Interviewer: The target is a putative bacterial cytochrome P450, or possibly one domain of it: MTYAVAGMVTTREFIVMAAWHLFERDALRGRFLNGGEDEQFAILEEILRLDPVAAMLHRRAAEETQLAAAGPIAAGSVVAIDIRAANTDEAVTGPCPHMIDPDRARRMKVLGSYMSFGDGNHRCPGAQVAMHETRVFLDRLLRVPGIRLERAPEMRWFDELMSYELRNAKVVCDRS

The starting design is a 74-residue minibinder: EDVIAVFRLILDDNTTVLVIQVRDDPKNRRVITFYAADADDDDDDDDDDNVFDFRFDEDNKFLVFELLRNILIS

The two are predicted to dock like this:
């Protein structure tokens, strides 16, 4: 089941990826911690846009419907979709596609232009679960006094899915 | 460095595990290391003390963090 495989790696890696971004960007972390739930989701949606855990999807055309960007496809064909390239296309994202800009996420939700993004109204149930779990975990973790990243995670790349695995991140805080 | 707690968060469909290991550091710090593990690698029954298995979901997300936070600040 394609969705189950994506869900298996998406939440685990996304928690670590989002933590990594927030530990590395003081202003963004401050914005995350001082913002409400909607601001936190906007930040996480930008992180997911920039660094999707699995950036290539394989779809079998036997599902009858055509992908809008793929054109005519023979039944039974497998089509690979490069989500990372689509999510960093300046024609879609506007300027500075490699920056995390929560204001862009809000604008893009209103316009409905992100290919892989979901919100409460979008049909991406695995992504929504991962986003909610990540938000709650990081909202609590990042408030631990003195918490900081001492060693970045080790990234392992898997070409078949254009996906990554993150291991061995080391986070520390002071005893008080 | 002594391991003082291990959290095994079972994600998604019971096959993905995020392991959060908490250690004491001689420099008066708490150290948290994140590992990826398969769910079937789990040895819950032979427990080394303070090993916590959770399905991380809407029902127990606050419990997981409250336990983790209490360990981190103790």
């Amino acid at each position: 089941m394609t969705y189950a495989v994506a869900g298996m790696v998406t939440t685990r890696e996304f928690i670590v990826m989002a933590a990594w971004h927030l530990f590395e960007r003081d202003a963004l972390r401050g914005r995350f911690l001082n913002g409400g739930e909607d601001e936190q989701f906007a930040i996480l949606e930008e992180i997911l846009r920039l660094d999707p855990v699995a950036a290539m999807l394989h779809r079998r055309a036997a599902e009858e419907t055509q992908l809008a960007a793929a054109g005519p496809i023979a039944a039974g064909s497998v089509v690979a979709i490069d989500i990372r390239a689509a999510n960093t296309d300046e024609a879609v994202t506007g300027p500075c596609p490699h920056m995390i800009d929560p204001d862009r996420a809000r604008r893009m939700k209103v316009l409905g232009s992100y290919m892989s993004f979901g919100d409460g109204n979008h049909r991406c149930p695995g992504a929504q679960v991962a986003m909610h779990e990540t938000r709650v975990f990081l909202d609590r973790l990042l408030r631990v006094p003195g918490i900081r990243l001492e060693r970045a995670p080790e990234m392992r790349w898997f070409d078949e899915l254009m996906s990554y695995e993150l291991r061995n991140a080391k986070v520390v805080c002071d005893r008080s | 460095e002594d391991v003082i707690a291990v959290f095994r968060l079972i994600l998604d469909d019971n096959t993905t595990v995020l392991v959060i290991q908490v250690r004491d550091d001689p420099k008066n710090r708490r150290v948290i290391t994140f590992y990826a593990a398969d769910a079937d690698d789990d040895d819950d029954d032979d427990d080394d003390d303070n090993v916590f298995d959770f399905r991380f979901d809407e029902d127990n997300k606050f419990l997981v963090f409250e336990l983790l936070r209490n360990i981190l600040i103790s």

How does it sit on the target?

Designer: The model cannot place it with any certainty. Every structure and binding effect here is a prediction, with no binder made or measured.

Interviewer: What does I73L do, at the end of the binder's helix?

Designer: The calculation is essentially indifferent to it. L73 grazes the target's V144, P145 and S176, but reshaping this hydrophobic side chain seems to add little. The starting sequence remains the working design.

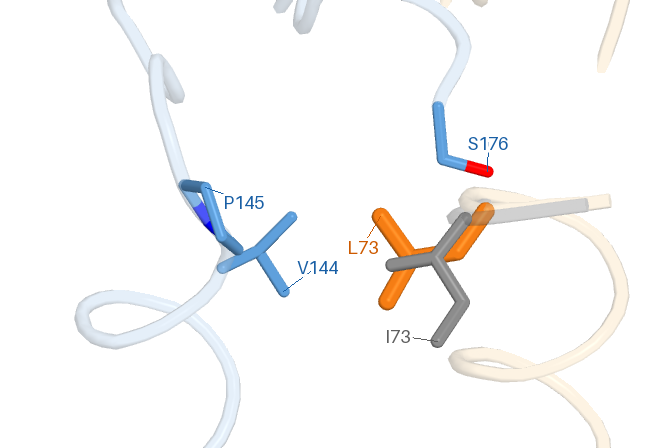
I73L near target V144, P145 and S176, with the old side chain gray, the new one orange and target residues blue. Throughout, dashed lines are the polar contacts of just the one model drawn; the text goes by what most predictions agree on, which may be fewer bonds.

Interviewer: And R29E, in the binder's third strand?

Designer: That is computed to be unfavorable. It reverses a charge, but neither version has a reliable pose, so I cannot point to a contact as the cause.

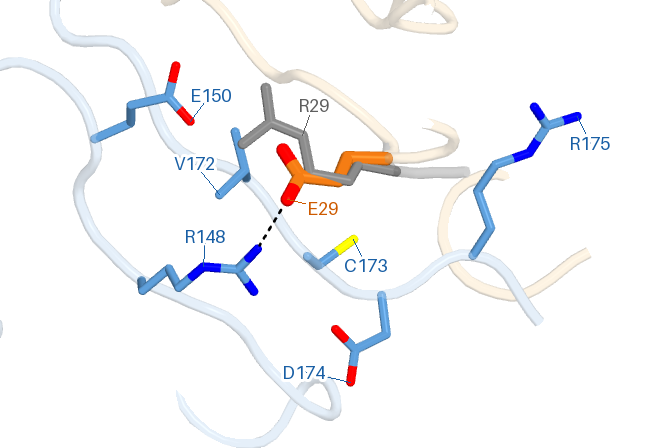
R29E with target R148, E150 and V172 through R175.

Interviewer: What about its neighbor, with R30Q?

Designer: This mutant is less likely to bind, by the model. Glutamine stays polar while giving up the positive charge, and the binder's placement is still uncertain.

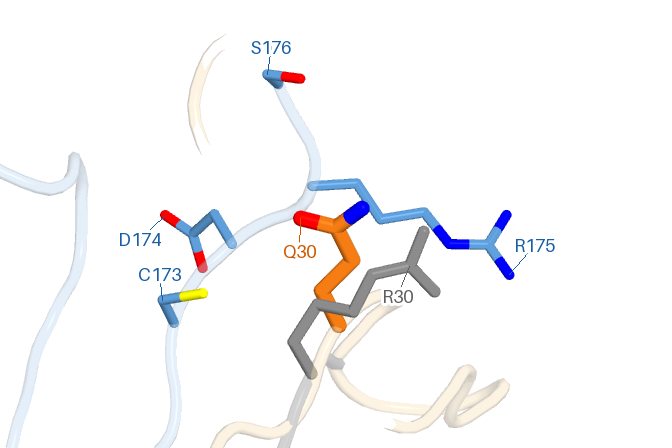
R30Q beside target C173, D174, R175 and S176.

Interviewer: How does I32T fare, further along that strand?

Designer: The calculation disfavors it. Threonine keeps a branched shape suited to strands but is smaller and more polar. Without a settled pose, lost hydrophobic surface is only a possible explanation.

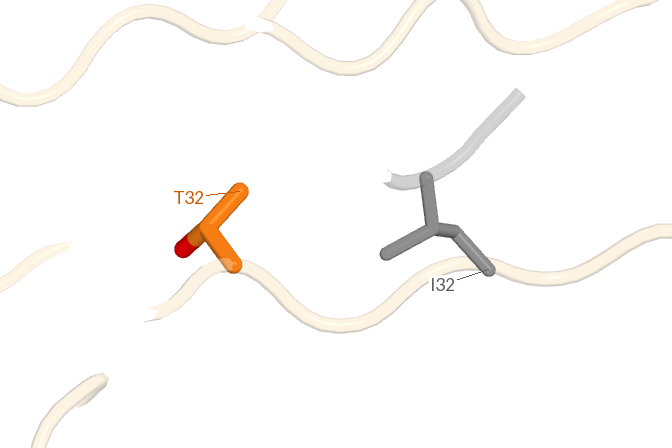
I32T, with the earlier binder overlaid on the mutant's pose and no target residue near enough to draw.

Interviewer: Suppose D12K, in a loop, comes together with R30N?

Designer: The pair is computed to be unfavorable. One substitution reverses a charge and the other removes one. No dependable interface emerges, and their effects cannot be separated.

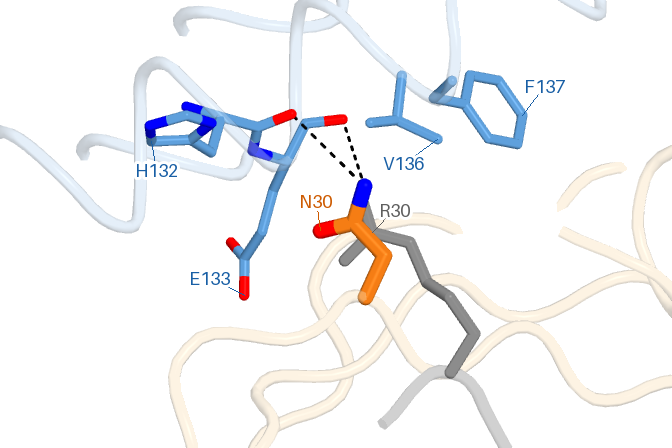
R30N with target H132, E133, V136 and F137, the earlier binder overlaid on the mutant's pose.

Interviewer: And T33I in the third strand, with F65V in the helix?

Designer: By the model, that mutant is less likely to bind. The strand gains a hydrophobic side chain and the helix loses an aromatic ring. Either could be responsible, and the pose remains unresolved.

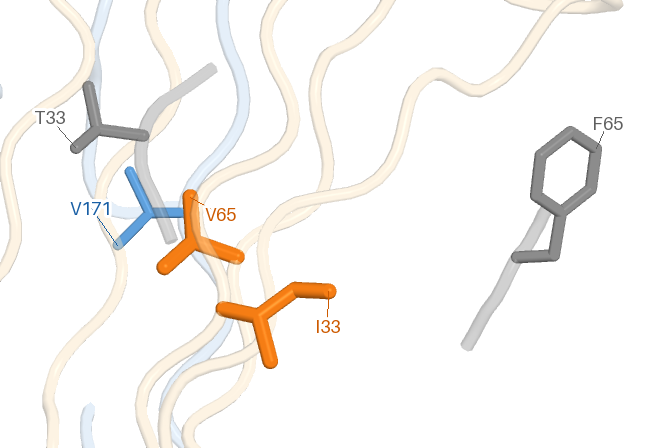
F65V and T33I with target V171, the earlier binder overlaid on the mutant's pose.

Interviewer: What happens with S74N, at the binder's C-terminus?

Designer: Predicted binding is about the same. One small polar residue replaces another, and the binder stays unplaced. We still have the starting sequence as the working design.

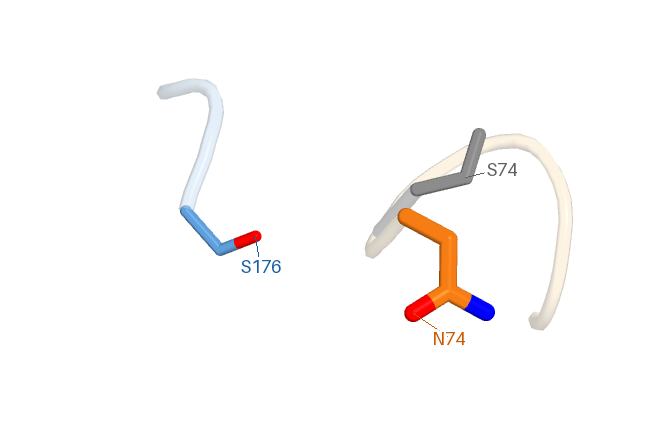
S74N near target S176.

Interviewer: What about A37G, in the loop after the third strand?

Designer: It is favored by the calculation and enters the working design. The binder now has a discernible pose, although G37 itself only brushes the target's R12. So faint a contact hardly explains the gain. Glycine allows backbone angles that alanine resists, which may help the neighboring strand settle.

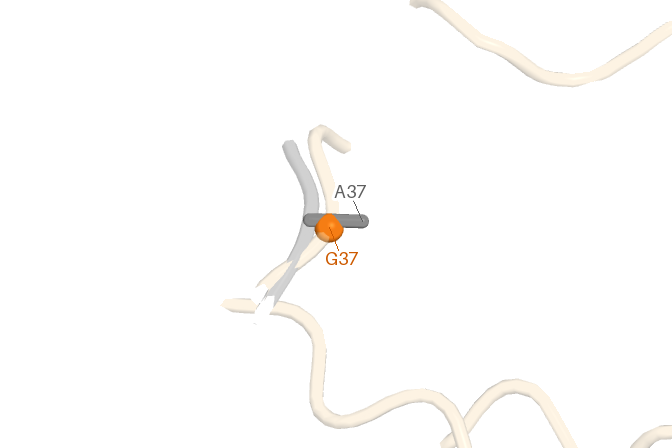
A37G, with no target residue near enough to draw.

Interviewer: How do K61F and L68F do together, both in the helix?

Designer: They are computed to be strongly favorable, and both are carried forward. K61 has no consistent partner, whereas F61 rests against the target's V136, F137 and R140. L68 only skims target F137, whereas F68 presses against L141. The binder's L9 also gains contact with F137, and its F56 with V136, while its F65 loses V136.

These target residues form a largely hydrophobic stretch of helix, and even arginine offers a nonpolar stem. Broad rings plausibly cover that surface well, though this mutant cannot divide the credit between them.

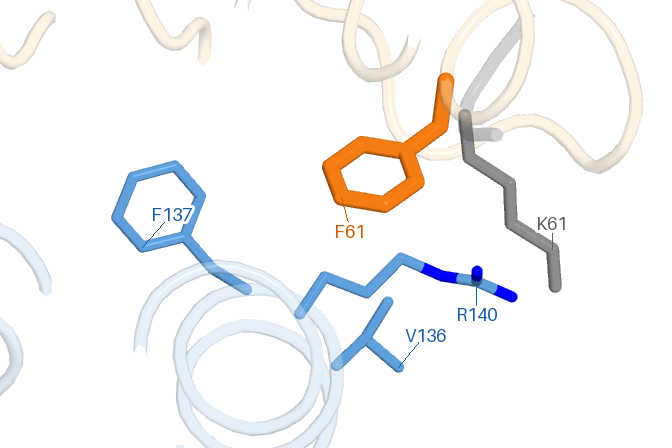
K61F with target V136, F137 and R140, the earlier binder overlaid on the mutant's pose.

Interviewer: What if F61M follows?

Designer: The calculation disfavors it, so F61 stays. Methionine still reaches the target's V136 and F137 but misses R140. Elsewhere, the binder's L9 leaves F137, its F56 leaves V136, and its D12 loses a backbone hydrogen bond to E133. I infer that hydrophobicity alone is insufficient here, and that a rigid ring supports the surrounding contacts better than a flexible chain.

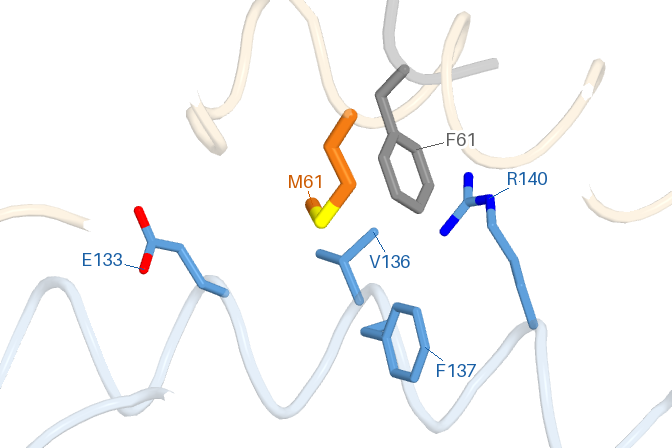
F61M against target E133, V136, F137 and R140.

Interviewer: And R29G combined with F61L?

Designer: That mutant is far less likely to bind, by the model. In the working design, R29 forms a salt bridge with the target's E150, despite lying near the positive R148. Glycine cannot make that bridge, leucine lacks the ring that spans V136, F137 and R140, and the binder no longer has a reliable pose. Both losses are plausible causes, but neither is isolated.

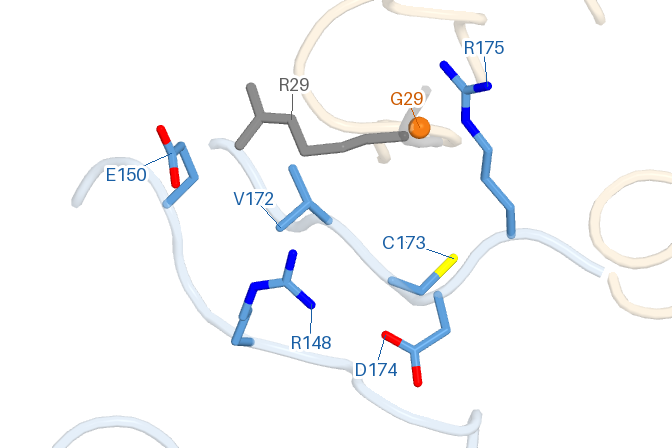
R29G with target R148, E150 and V172 through R175.

Interviewer: What comes of D24Y, in the second strand, with D38E, in a loop?

Designer: Together they are computed to be very unfavorable. Beforehand, D24 lightly touches the target's R175 and D38 has no regular partner. Afterward, the model cannot place the binder. Replacing an acid near arginine with a bulky ring may hurt, but such slight contacts do not account for a loss this large.

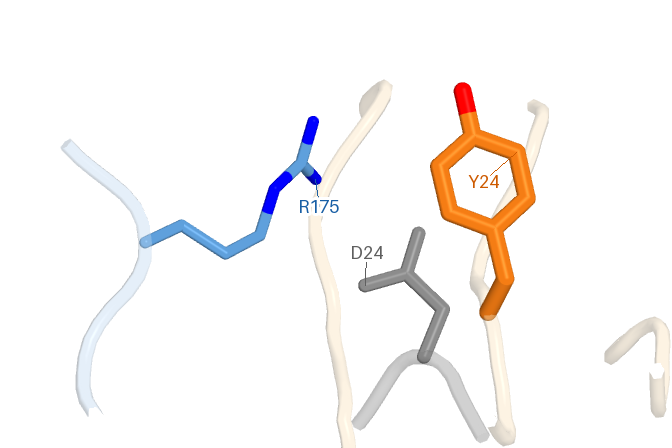
D24Y near target R175, with the mutant overlaid on the earlier design's pose.

Interviewer: How about L72S, late in the helix?

Designer: It is strongly disfavored by the calculation. L72 nestles against the target's V144 and C173, and with serine the whole pose becomes uncertain. A short hydroxyl-bearing side chain probably leaves that nonpolar patch uncovered, which suggests that the leucine anchors this end of the helix.

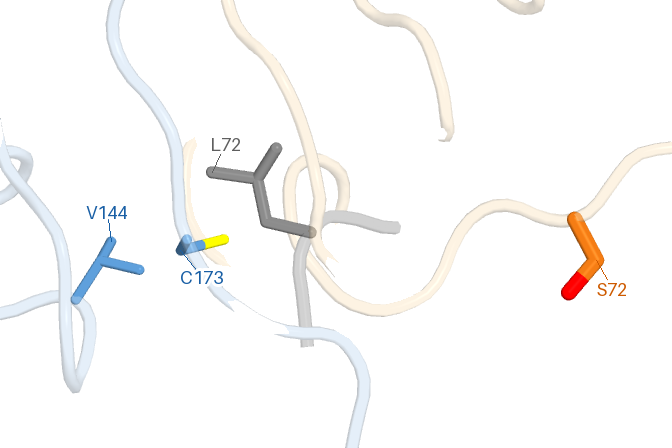
L72S with target V144 and C173, the mutant overlaid on the earlier design's pose.

Interviewer: And A36Q, in the loop beside G37?

Designer: By the model, it makes binding less likely. A36 just grazes the target's N168, while glutamine lies against R12, E165 and R167 and hydrogen bonds to E13, E165 and R167. That looks attractive locally, but the binder shifts. Its D24, F56 and F61 pick up contacts with R175, V129 and E133 respectively, while L9 loses F137 and D12 loses its backbone hydrogen bond to E133. The new polar contacts apparently do not repay the rearrangement, so alanine stays.

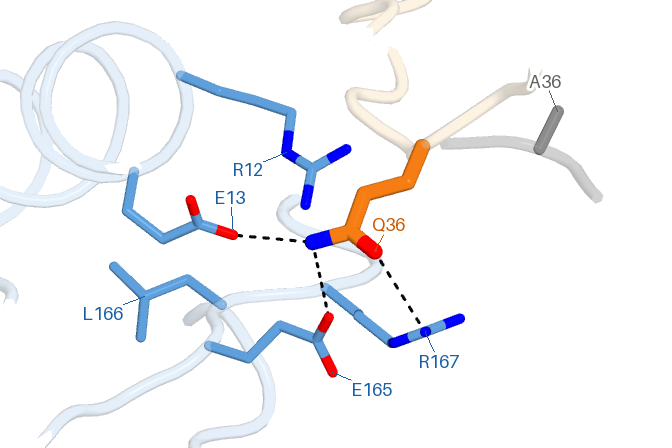
A36Q with target R12, E13, E165, L166 and R167, the earlier binder overlaid on the mutant's pose.

Interviewer: What does V31F do in the third strand?

Designer: The computed effect is sharply unfavorable. V31 sits against K170 on a target strand, and with phenylalanine no trustworthy pose remains. Valine is compact and suits a strand, so I suspect the ring is too bulky where the two strands meet.

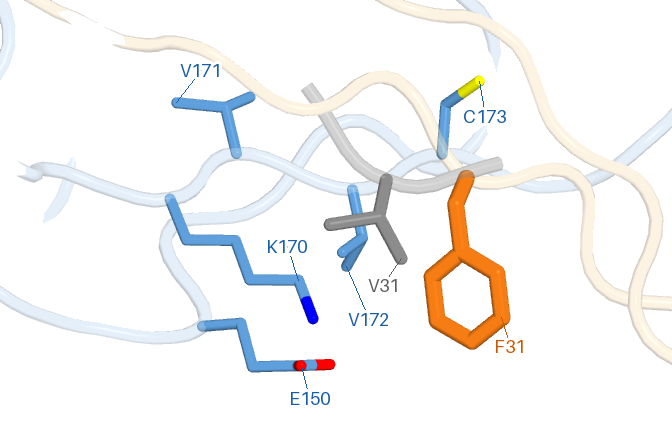
V31F beside target E150 and K170 through C173.

Interviewer: And L11F, in the first strand?

Designer: The calculation disfavors that one. Leucine contacts the target's T11, R12 and E133, while phenylalanine keeps T11 and R12 but trades E133 for I15. The binder's D12 loses its backbone hydrogen bond to E133, F56 loses V136, and F61 loses F137. New contacts from binder D24 to R175 and F34 to A169 come with binder R23 approaching the like-charged K170. The larger ring seems to disturb the fit along the target's helix, and leucine is kept.

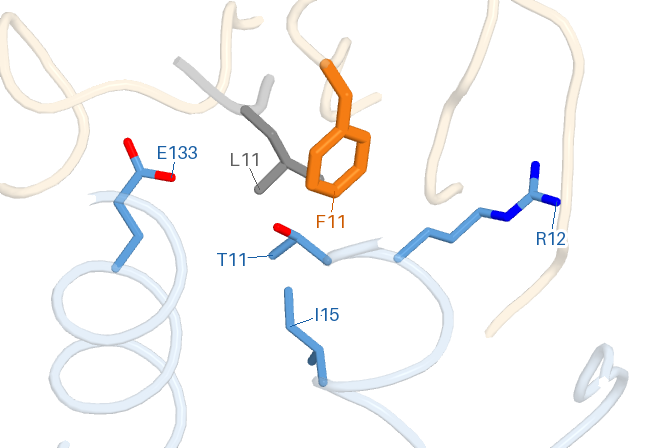
L11F among target T11, R12, I15 and E133.

Interviewer: What about F34L, at the end of the third strand?

Designer: This mutant is more likely to bind, by the model, and becomes the working design. F34 touches the target's V16, F137 and L141, whereas leucine lies against V171. Both make backbone hydrogen bonds with N168 and A169, and the binder's N28 stops resting against R175. The lost contacts do not explain an improvement, though a smaller side chain may let the strands pair more comfortably.

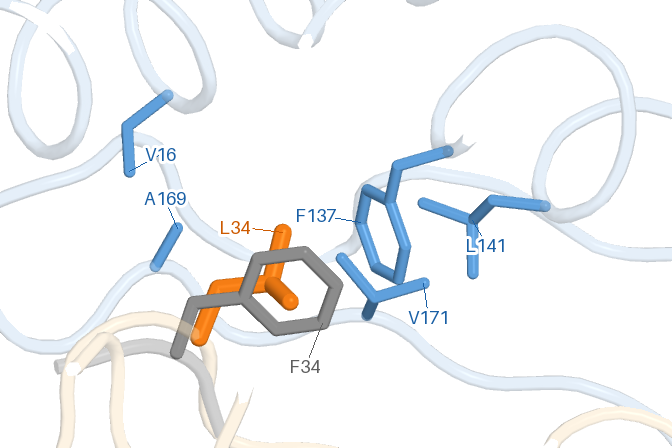
F34L among target V16, F137, L141, A169 and V171.

Interviewer: Which design comes out best overall?

Designer: The one carrying F34L, A37G, K61F and L68F. It has a confidently modelled interface and is far more likely to bind than the start, by the model. Its sequence is: EDVIAVFRLILDDNTTVLVIQVRDDPKNRRVITLYAGDADDDDDDDDDDNVFDFRFDEDNFFLVFELFRNILIS

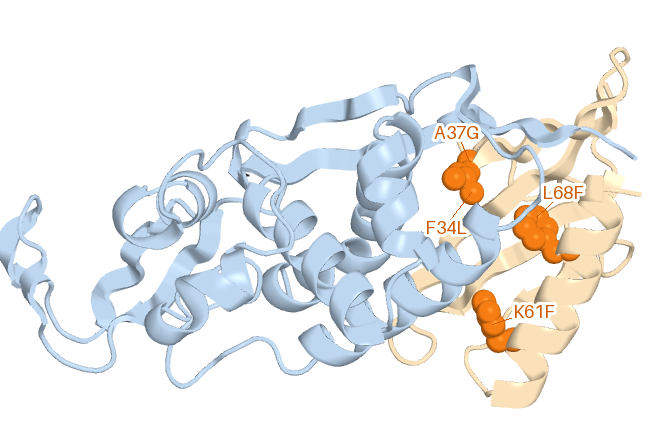
The whole final complex, with the target pale blue, the binder pale orange and side chains that differ from the start as orange spheres.

Interviewer: So what does this target want from a binder?

Designer: The predictions favor a strand paired with the target's own, alongside a hydrophobic helix face. The binder's N28, R30, I32 and L34 make backbone hydrogen bonds along the target stretch from N168 to R175. Side chains of moderate size suit this strand, with valine at 31 and leucine at 34.

On the binder's helix, the predictions favor phenylalanine at 61, joined by F65 and F68, to cover the target's V136, F137, R140 and L141. Binder L9, I20 and F56 also meet F137, and L72 supplies the nonpolar bulk for V144 and C173.

Around the edges, binder L11 fits against T11, R12, I15 and E133, and Y35 hydrogen bonds to R12, E13 and E165. Binder R29 and D24 form salt bridges with E150 and R175, and the loop does better with small residues, alanine at 36 and glycine at 37.

The predictions argue against rings at 11 and 31, serine at 72, giving up the ring at 61, and adding polar contacts at the price of shifting the binder.